# Fitting an antibody to cold shock protein CspA

The starting design is an antibody Fv that sits, mainly through its heavy-chain loops, on the aromatic strand surface of cold shock protein CspA from Alphaproteobacteria. All structures and outcomes here are computed predictions, plausible but untested by experiment.

Target: MAAGTVKWFNAQKGFGFIQPEDGSADAFVHISAVEQAGQQTLSEGQAVTYDLERGRNGKSSAVNLKIG

Starting design: VH: QVQLPESGPRLVKPSETLSLTCSVSGESITNEYNFWTWIRQHPGKGLEWIGNIFYYELTYYSPSLKTRLTISIDTSKNQFYLRLNSATAADTAVYYCARVRVIKLSGGSVTTVFDVWGQGTTVTVSS VL: DIVMTQSPLSLPVTPGEPASISCRSSQSLLDSNGNNYLDWYLQKPGQSPQLLIYLASKRASGVPDRFSGSGSGTYFTLKISRVEAEDVGVYYCMQSYDSLDTFGQGTKVEIK

Co-folded model of the target and the binder:
């Protein structure tokens, strides 16, 4: 479980990044995770909580988003 | 300085696969602000966007090419690739790779631009 | 698909005179934040394309101020206030509003 602030999100290209509050590396977020949280996009500055999930490519993505 | 040389066979026979490599130098292909793109230009014609890839392997393809098209990335080699199956004479073009840079705007919006281009490589599809 | 249509397709010019190129999109490129996702590129003879204008009106770094962009929604214009010989080439508008990036047909600017 991690917390952060949306750094930027581009709904047209379907991805963005979250800046973690602990100062670790930015967290990638795909639009599918945003849609699963009931949203169509994210806005810069939004507070979010999330889990990091490592994919088959060895890279981690933000999942299980909660806004607020 | 960032450079994007294209490489691959200059002559491809009809029905074969057109395969190109873009070698990224001067920065890592894993930059969060960059997409990697293929664009082509037919003889005497305008620019045609083919598709792009982000290093998380997120891709978008031109609908007209989608059924024959694969764009892939190898972050360990700092390269991305174009593969176009079942080539025809209509695929004869100059092929460019380009960097798409994400630009943050005031107010939290973003945009993207093609800010670095390769020199282009001519591929001819002919018997 | 968003269709981009440029006019004219060929533009002969005299150095020192103004030039204007228009670009129309089949749907609006304006988002809810007031941004128009329309860019302009120039391909000089024998060169790769280069960015001139993004977001309809913002000049890219190093682009002379004789180039200006305007327009909103579905109609956009690139103007060159005084054409110089180095401005010859093919000008492309491009939309990045959706996940596909589509170019106009190009406008060839050449000295008459």
């Amino acid at each position: 479980m991690a917390a952060g602030t949306v750094k930027w999100f581009n709904a047209q290209k379907g991805f963005g990044f979250i800046q973690p509050e602990d100062g670790s590396a930015d967290a990638f977020v795909h639009i599918s995770a945003v849609e699963q949280a009931g949203q169509q996009t994210l806005s810069e500055g939004q507070a979010v909580t999330y889990d990091l999930e490592r994919g088959r490519n060895g890279k981690s993505s933000a999942v299980n988003l909660k806004i607020g | 300085q960032v450079q994007l040389p294209e490489s691959g066979p200059r002559l491809v026979k009809p029905s074969e696969t057109l395969s190109l490599t873009c070698s990224v130098s001067g920065e890592s292909i894993t930059n969060e602000y960059n997409f990697w793109t293929w664009i082509r230009q037919h003889p005497g014609k305008g620019l045609e966007w083919i598709g792009n890839i982000f290093y998380y392997e997120l891709t978008y393809y031109s609908p007209s090419l989608k059924t024959r098209l694969t764009i892939s990335i190898d972050t360990s080699k700092n390269q991305f690739y174009l593969r176009l199956n079942s080539a025809t004479a209509a695929d004869t073009a100059v092929y460019y790779c380009a960097r798409v840079r994400v630009i943050k705007l005031s107010g939290g919006s973003v945009t993207t631009v093609f800010d670095v281009w390769g020199q282009g490589t001519t591929v001819t599809v002919s018997s | 698909d968003i269709v981009m249509t440029q006019s004219p397709l060929s533009l002969p010019v005299t150095p020192g005179e103004p030039a204007s190129i228009s670009c129309r999109s089949s749907q609006s490129l304006l988002d809810s934040n007031g941004n128009n996702y329309l860019d302009w590129y120039l391909q000089k003879p024998g060169q790769s394309p280069q960015l001139l204008i993004y977001l309809a009106s913002k000049r890219a770094s190093g682009v002379p101020d004789r180039f200006s962009g305007s327009g909103s929604g579905t109609y956009f214009t690139l103007k060159i206030s005084r054409v110089e010989a180095e401005d010859v080439g093919v000008y492309y508008c491009m939309q990045s509003y959706d996940s596909l990036d589509t170019f106009g047909q190009g406008t060839k600017v050449e000295i008459k």

Binder residues are marked H: (heavy) or L: (light), target residues have no prefix, and numbering is sequential along each chain.

CDR-H2 covers F15, F17, F28 and H30, while CDR-H1 and CDR-H3 meet at W8. Salt bridges join H:E32 to K7, H:K104 to E44 and L:D101 to K13. Each design is made from and compared with the template, the best design so far.

## 1. H:F35G

Problem: What does H:F35G do in CDR-H1?

Solution: The design is inferior by the score, and the template stands. The phenylalanine lies against K13 and F15, whereas glycine makes no lasting contact. H:Y33 and H:V110 gain interactions, but the K7 salt bridge goes and H:F54 leaves F17 and F28. The ring probably helps seat its neighbours.

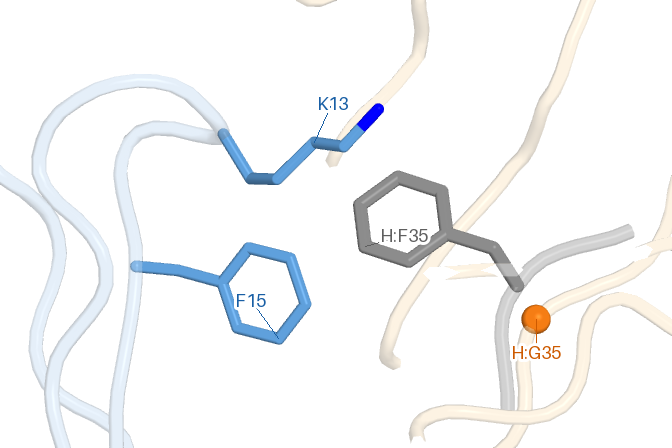
H:F35G beside K13 and F15, with the old residue gray, the new one orange and the target blue. Here and below, any dashes link polar atoms that lie close in one sampled model; some don't hold up in repeat predictions, and the text doesn't count them.

## 2. H:L58N

Problem: How does H:L58N fare in CDR-H2?

Solution: It is far inferior by the score and is dropped. Leucine rests on F15 and H30, but with asparagine the antibody cannot be placed reliably. A polar amide is presumably a poor cover for these rings.

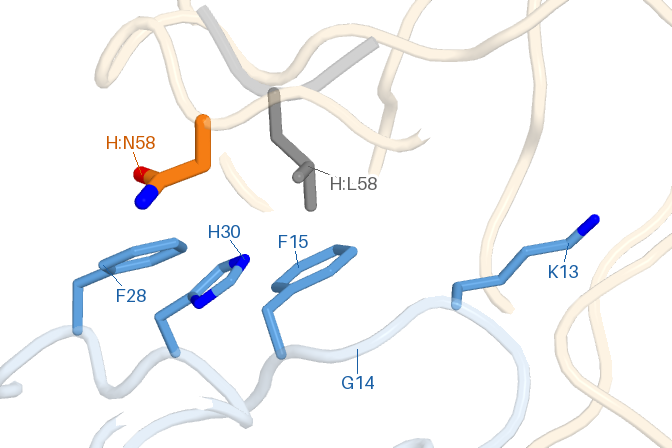
H:L58N with target residues including F15, F28 and H30.

## 3. H:Y33R

Problem: What follows from H:Y33R in CDR-H1?

Solution: By the score this design is inferior, so tyrosine stays. Its ring packs against W8, which arginine only grazes, and a new contact between L:Y37 and Q12 does not compensate. A flexible, charged side chain seems to fit the indole less well.

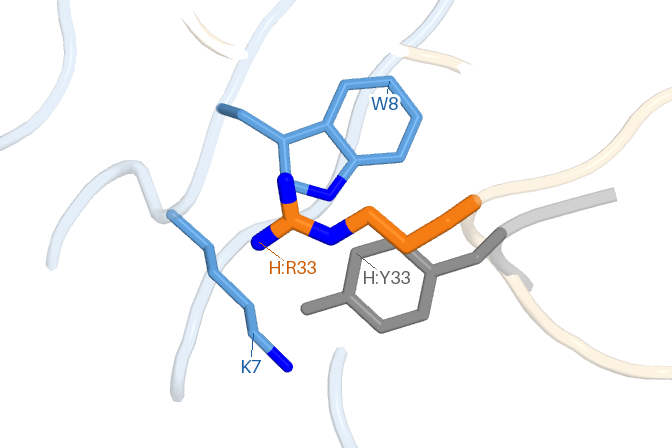
H:Y33R next to K7 and W8.

## 4. H:Y60L

Problem: How does H:Y60L, in CDR-H2, compare?

Solution: It is superior by the score and becomes the template. Leucine still leans on K13, though it gives up tyrosine's hydrogen bond to that residue's backbone. Elsewhere H:Y56 loses its bond to the S60 backbone, while H:K104 gains packing against E44 and H:G108 forms a backbone-to-backbone hydrogen bond with it. The smaller side chain may let CDR-H3 settle toward E44.

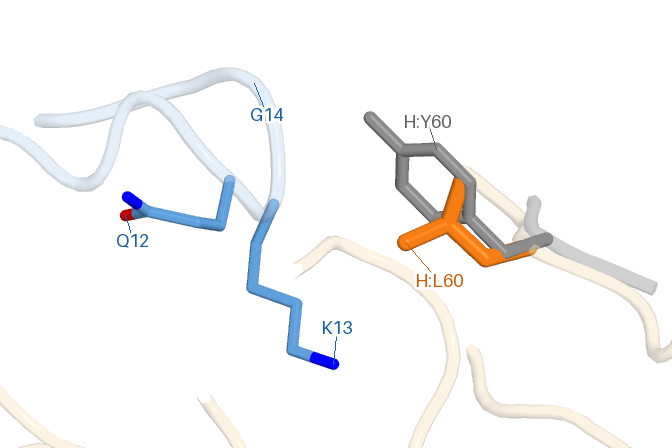
H:Y60L alongside Q12, K13 and G14.

## 5. H:Y56M

Problem: What happens with H:Y56M in the same loop?

Solution: The result is far inferior by the score and is not kept. Like tyrosine, methionine contacts F28 and K59 and bonds to N57 through its backbone, yet the newly gained E44 contacts disappear. The local contacts do not explain so large a drop, though a rigid ring may help orient the antibody.

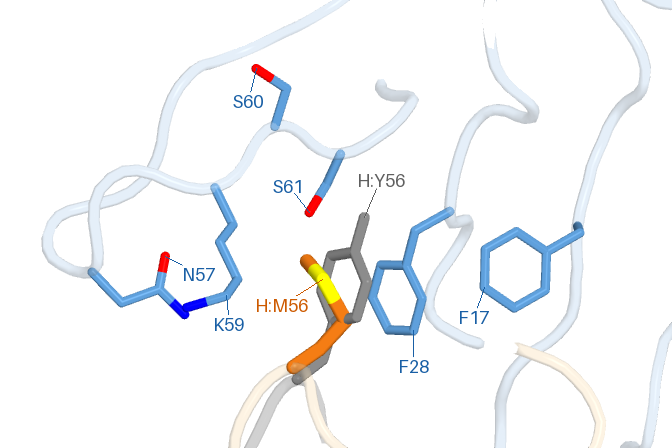
H:Y56M among target residues including F28, N57 and K59.

## 6. L:S99A

Problem: What is the effect of L:S99A in CDR-L3?

Solution: Alanine is inferior by the score, and serine remains. The backbone hydrogen bond to K13 survives, but H:L60 no longer rests on that lysine. The serine hydroxyl may indirectly organize the residues around K13.

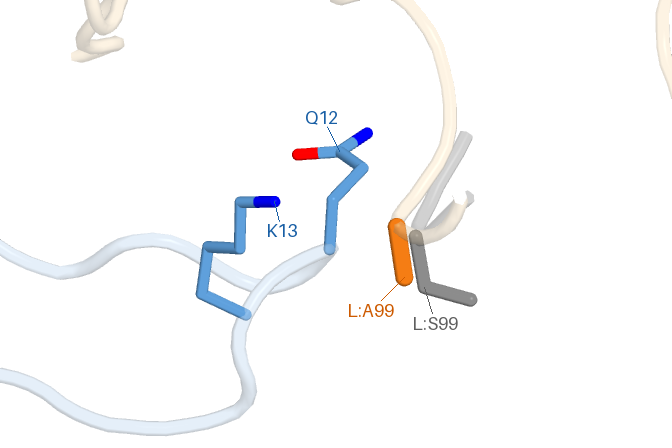
L:S99A near Q12 and K13.

## 7. H:Y33K

Problem: How does the template respond to H:Y33K in CDR-H1?

Solution: This design is far inferior by the score and is discarded. Tyrosine lies against W8, while the lysine variant has no dependable placement from which to read contacts. As with arginine, a charged chain appears unable to replace the ring.

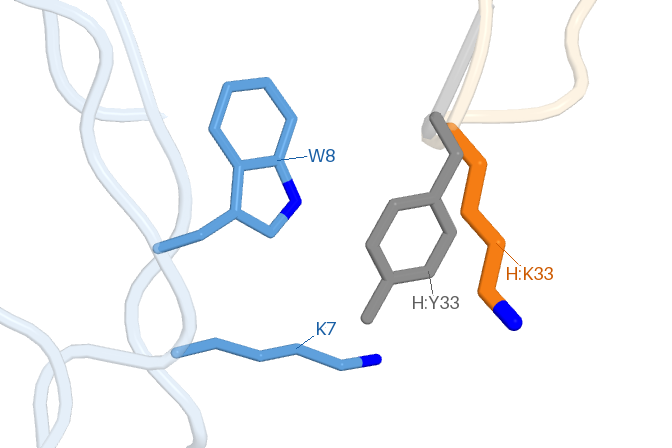
H:Y33K laid onto the earlier design's pose, beside K7 and W8.

## 8. H:F54L

Problem: What comes of H:F54L in CDR-H2?

Solution: The mutation is inferior by the score, so phenylalanine stays. It spans F15, F17 and F28, whereas leucine reaches only F15 and F28. Added packing of H:E32 against K7 does not offset this. The aromatic cluster seems to need breadth as well as hydrophobicity.

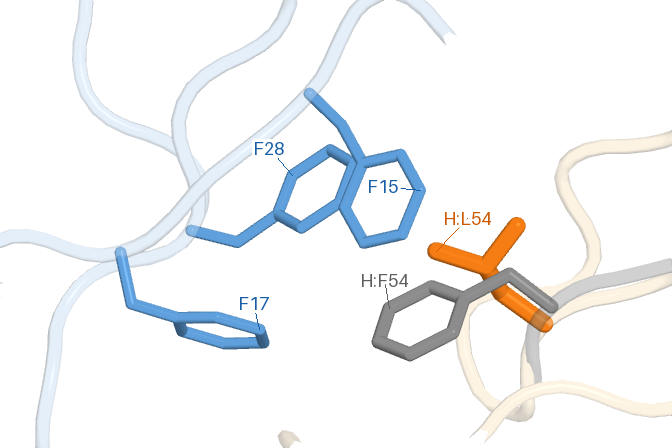
H:F54L facing F15, F17 and F28.

## 9. H:Y56L

Problem: Where does H:Y56L, in CDR-H2, leave the design?

Solution: It ends up far inferior by the score, and the template is unchanged. Tyrosine sits against F28 and K59, but leucine yields no trustworthy model of the complex. Taken with methionine, this suggests that hydrophobic bulk alone is insufficient here.

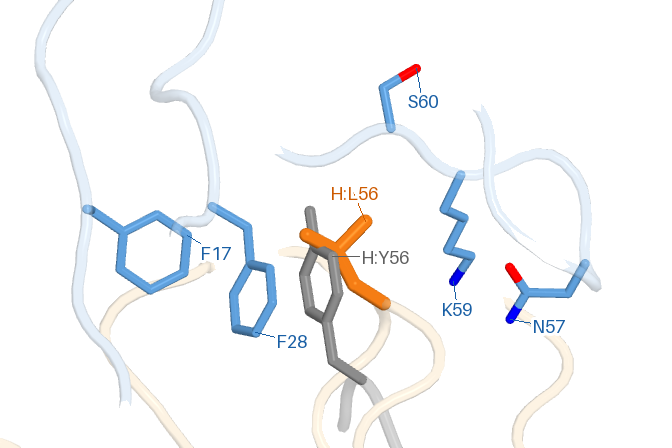
H:Y56L with F17, F28, N57, K59 and S60.

## 10. L:D31L

Problem: What does L:D31L do in CDR-L1?

Solution: Superior by the score, it joins H:Y60L in the template. Aspartate has no persistent target contact, and leucine merely brushes Q12. Removing a charge at the rim might ease desolvation, but so faint a contact does not explain the gain.

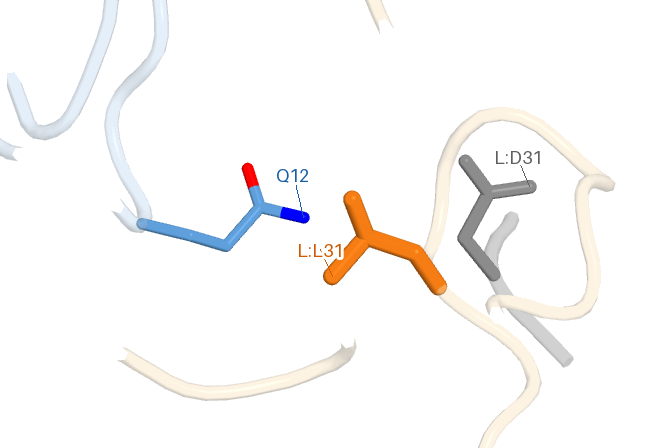
L:D31L beside Q12.

## 11. H:V110T

Problem: How does H:V110T fare in CDR-H3?

Solution: The design is superior by the score and is carried forward. Valine simply rests against N10, while threonine hydrogen-bonds to N10 and to the F9 backbone. The two are nearly the same shape, so the gain probably comes from offering a hydroxyl to these polar groups.

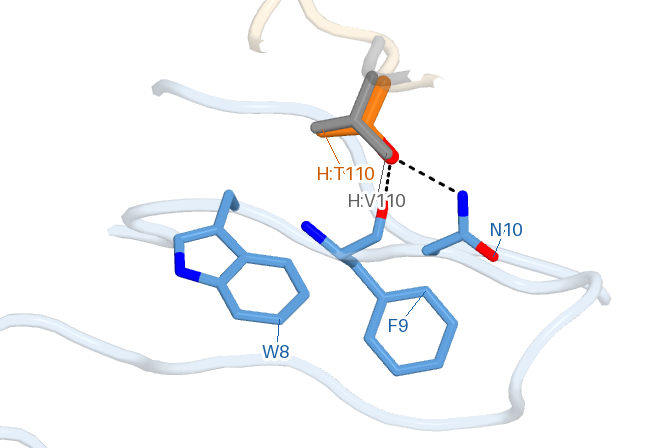
H:V110T next to W8, F9 and N10.

## 12. L:L31W

Problem: What follows from L:L31W in CDR-L1?

Solution: The two designs are about level by the score, and leucine is retained. Leucine skims Q12, and tryptophan skims both A11 and Q12. This rim position apparently gives a larger side chain little to hold.

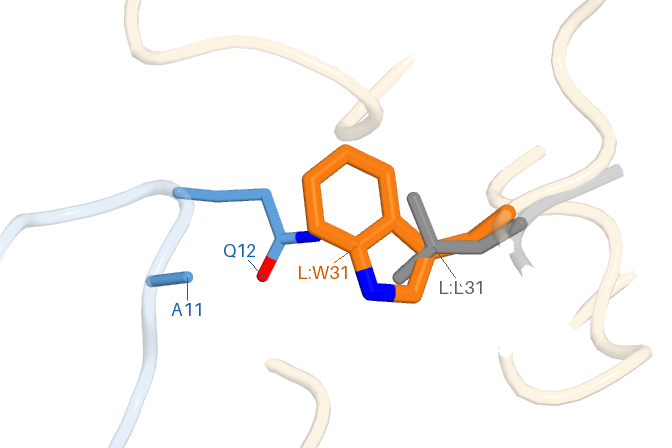
L:L31W near A11 and Q12.

## 13. L:Y97W

Problem: How does L:Y97W, in CDR-L3, compare?

Solution: It is roughly equal by the score, so the template stands. Either ring makes only glancing contact with Q12, which is probably why the exchange matters little.

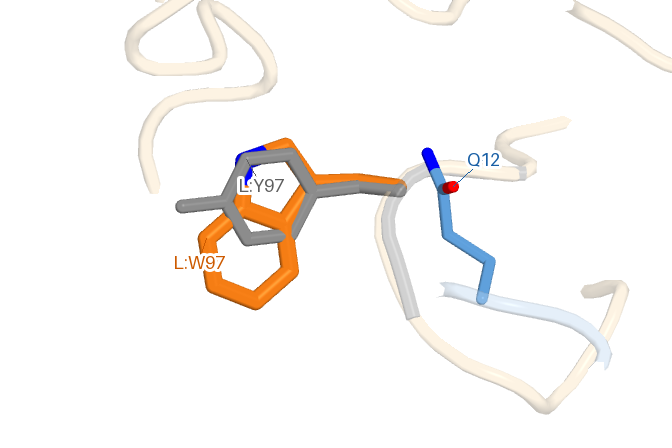
L:Y97W beside Q12.

## 14. H:T110L

Problem: What happens with H:T110L in CDR-H3?

Solution: By the score it is far inferior, and threonine stays. Leucine packs against W8, F9 and N10 but forfeits the hydrogen bonds. The backbones of L:S96 and L:Y97 gain bonds to Q12, while H:E32 loses its packing on D26, and K13 loses both its contact with H:L60 and a hydrogen bond from H:N52. The larger, nonpolar residue likely leaves polar groups unpaired and shifts the interface.

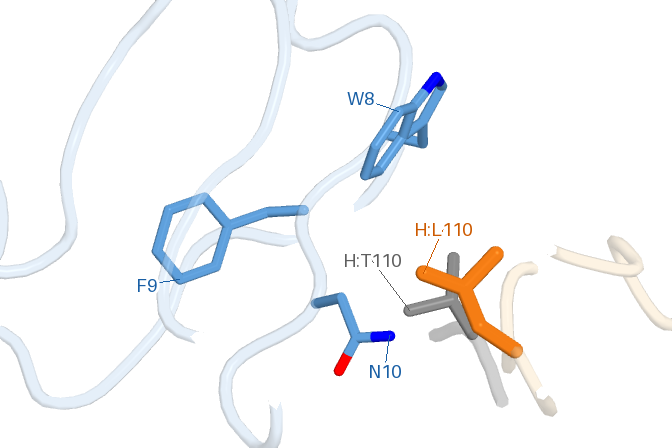
H:T110L alongside W8, F9 and N10.

## 15. H:Y56T

Problem: What is the effect of H:Y56T in CDR-H2?

Solution: Threonine proves inferior by the score and is not adopted. In this template tyrosine contacts F17, F28 and K59, and its backbone bonds to N57. Threonine keeps only F28, and H:Y55 moves from K59 to F17. Again the ring's shape and reach seem to matter.

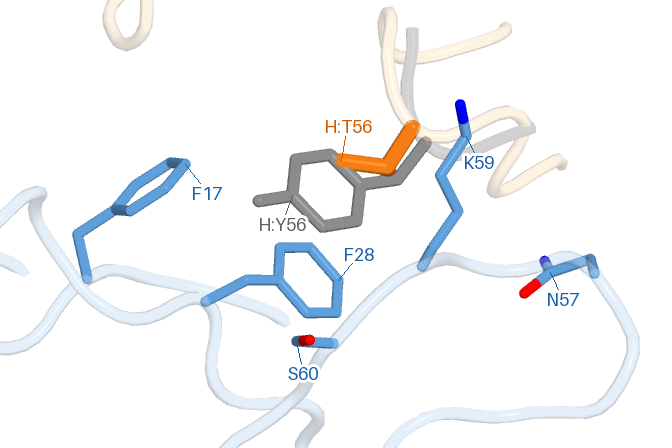
H:Y56T among F17, F28, N57, K59 and S60.

## 16. H:Y33K

Problem: What does the CDR-H1 mutation H:Y33K do in the present template?

Solution: It is inferior by the score and is set aside. Tyrosine now lies against both K7 and W8, whereas lysine hardly reaches W8. Lost packing is the likely cause, perhaps compounded by a positive charge near K7.

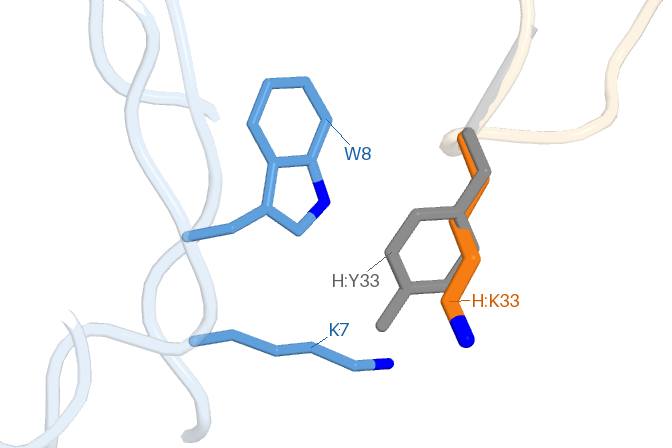
H:Y33K with K7 and W8.

## 17. L:S99L

Problem: How does L:S99L fare in CDR-L3?

Solution: The design is inferior by the score, so serine is kept. The backbone bond to K13 persists, but H:N52 loses its own hydrogen bond to that lysine. Both alanine and leucine thus cost K13 a heavy-chain contact, which suggests that serine's polarity supports this site.

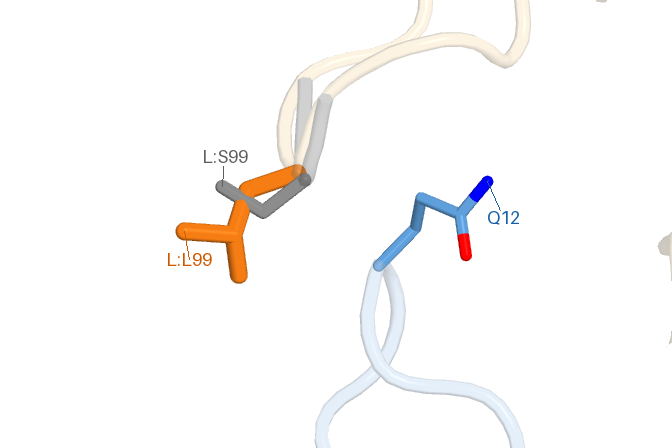
L:S99L near Q12.

## What this target wants

The best design carries H:Y60L, H:V110T and L:D31L. It is far superior to the start by the score, and its interface is predicted with confidence.

Final design: VH: QVQLPESGPRLVKPSETLSLTCSVSGESITNEYNFWTWIRQHPGKGLEWIGNIFYYELTLYSPSLKTRLTISIDTSKNQFYLRLNSATAADTAVYYCARVRVIKLSGGSTTTVFDVWGQGTTVTVSS VL: DIVMTQSPLSLPVTPGEPASISCRSSQSLLLSNGNNYLDWYLQKPGQSPQLLIYLASKRASGVPDRFSGSGSGTYFTLKISRVEAEDVGVYYCMQSYDSLDTFGQGTKVEIK

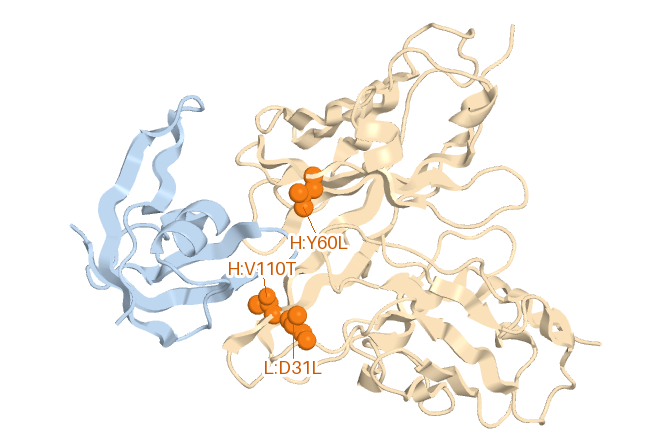
The whole final complex, with the target pale blue, the binder pale orange and the side chains of H:Y60L, H:V110T and L:D31L as orange spheres.

The predictions favor meeting CspA's exposed rings with rings: H:Y33 on W8, H:F35 on F15 and K13, H:F54 across F15, F17 and F28, and H:Y56 on F17, F28 and K59. Leucine suits H:58, over F15 and H30, and is preferred to tyrosine at H:60, beside K13.

Around this core they favor well-placed polar groups, notably the small hydroxyl side chain of H:T110 at F9 and N10, and serine at L:99 near K13. The modelled salt bridges to K7, K13 and E44 remain, though no mutation tests them directly. At the rim, L:31 does better with leucine than aspartate, and tryptophan adds no clear benefit there or at L:97.

The changes to avoid, by these predictions, are replacing the core rings with small, aliphatic or positively charged residues, putting a polar amide at H:58, and trading the hydroxyl residues at H:110 or L:99 for nonpolar ones.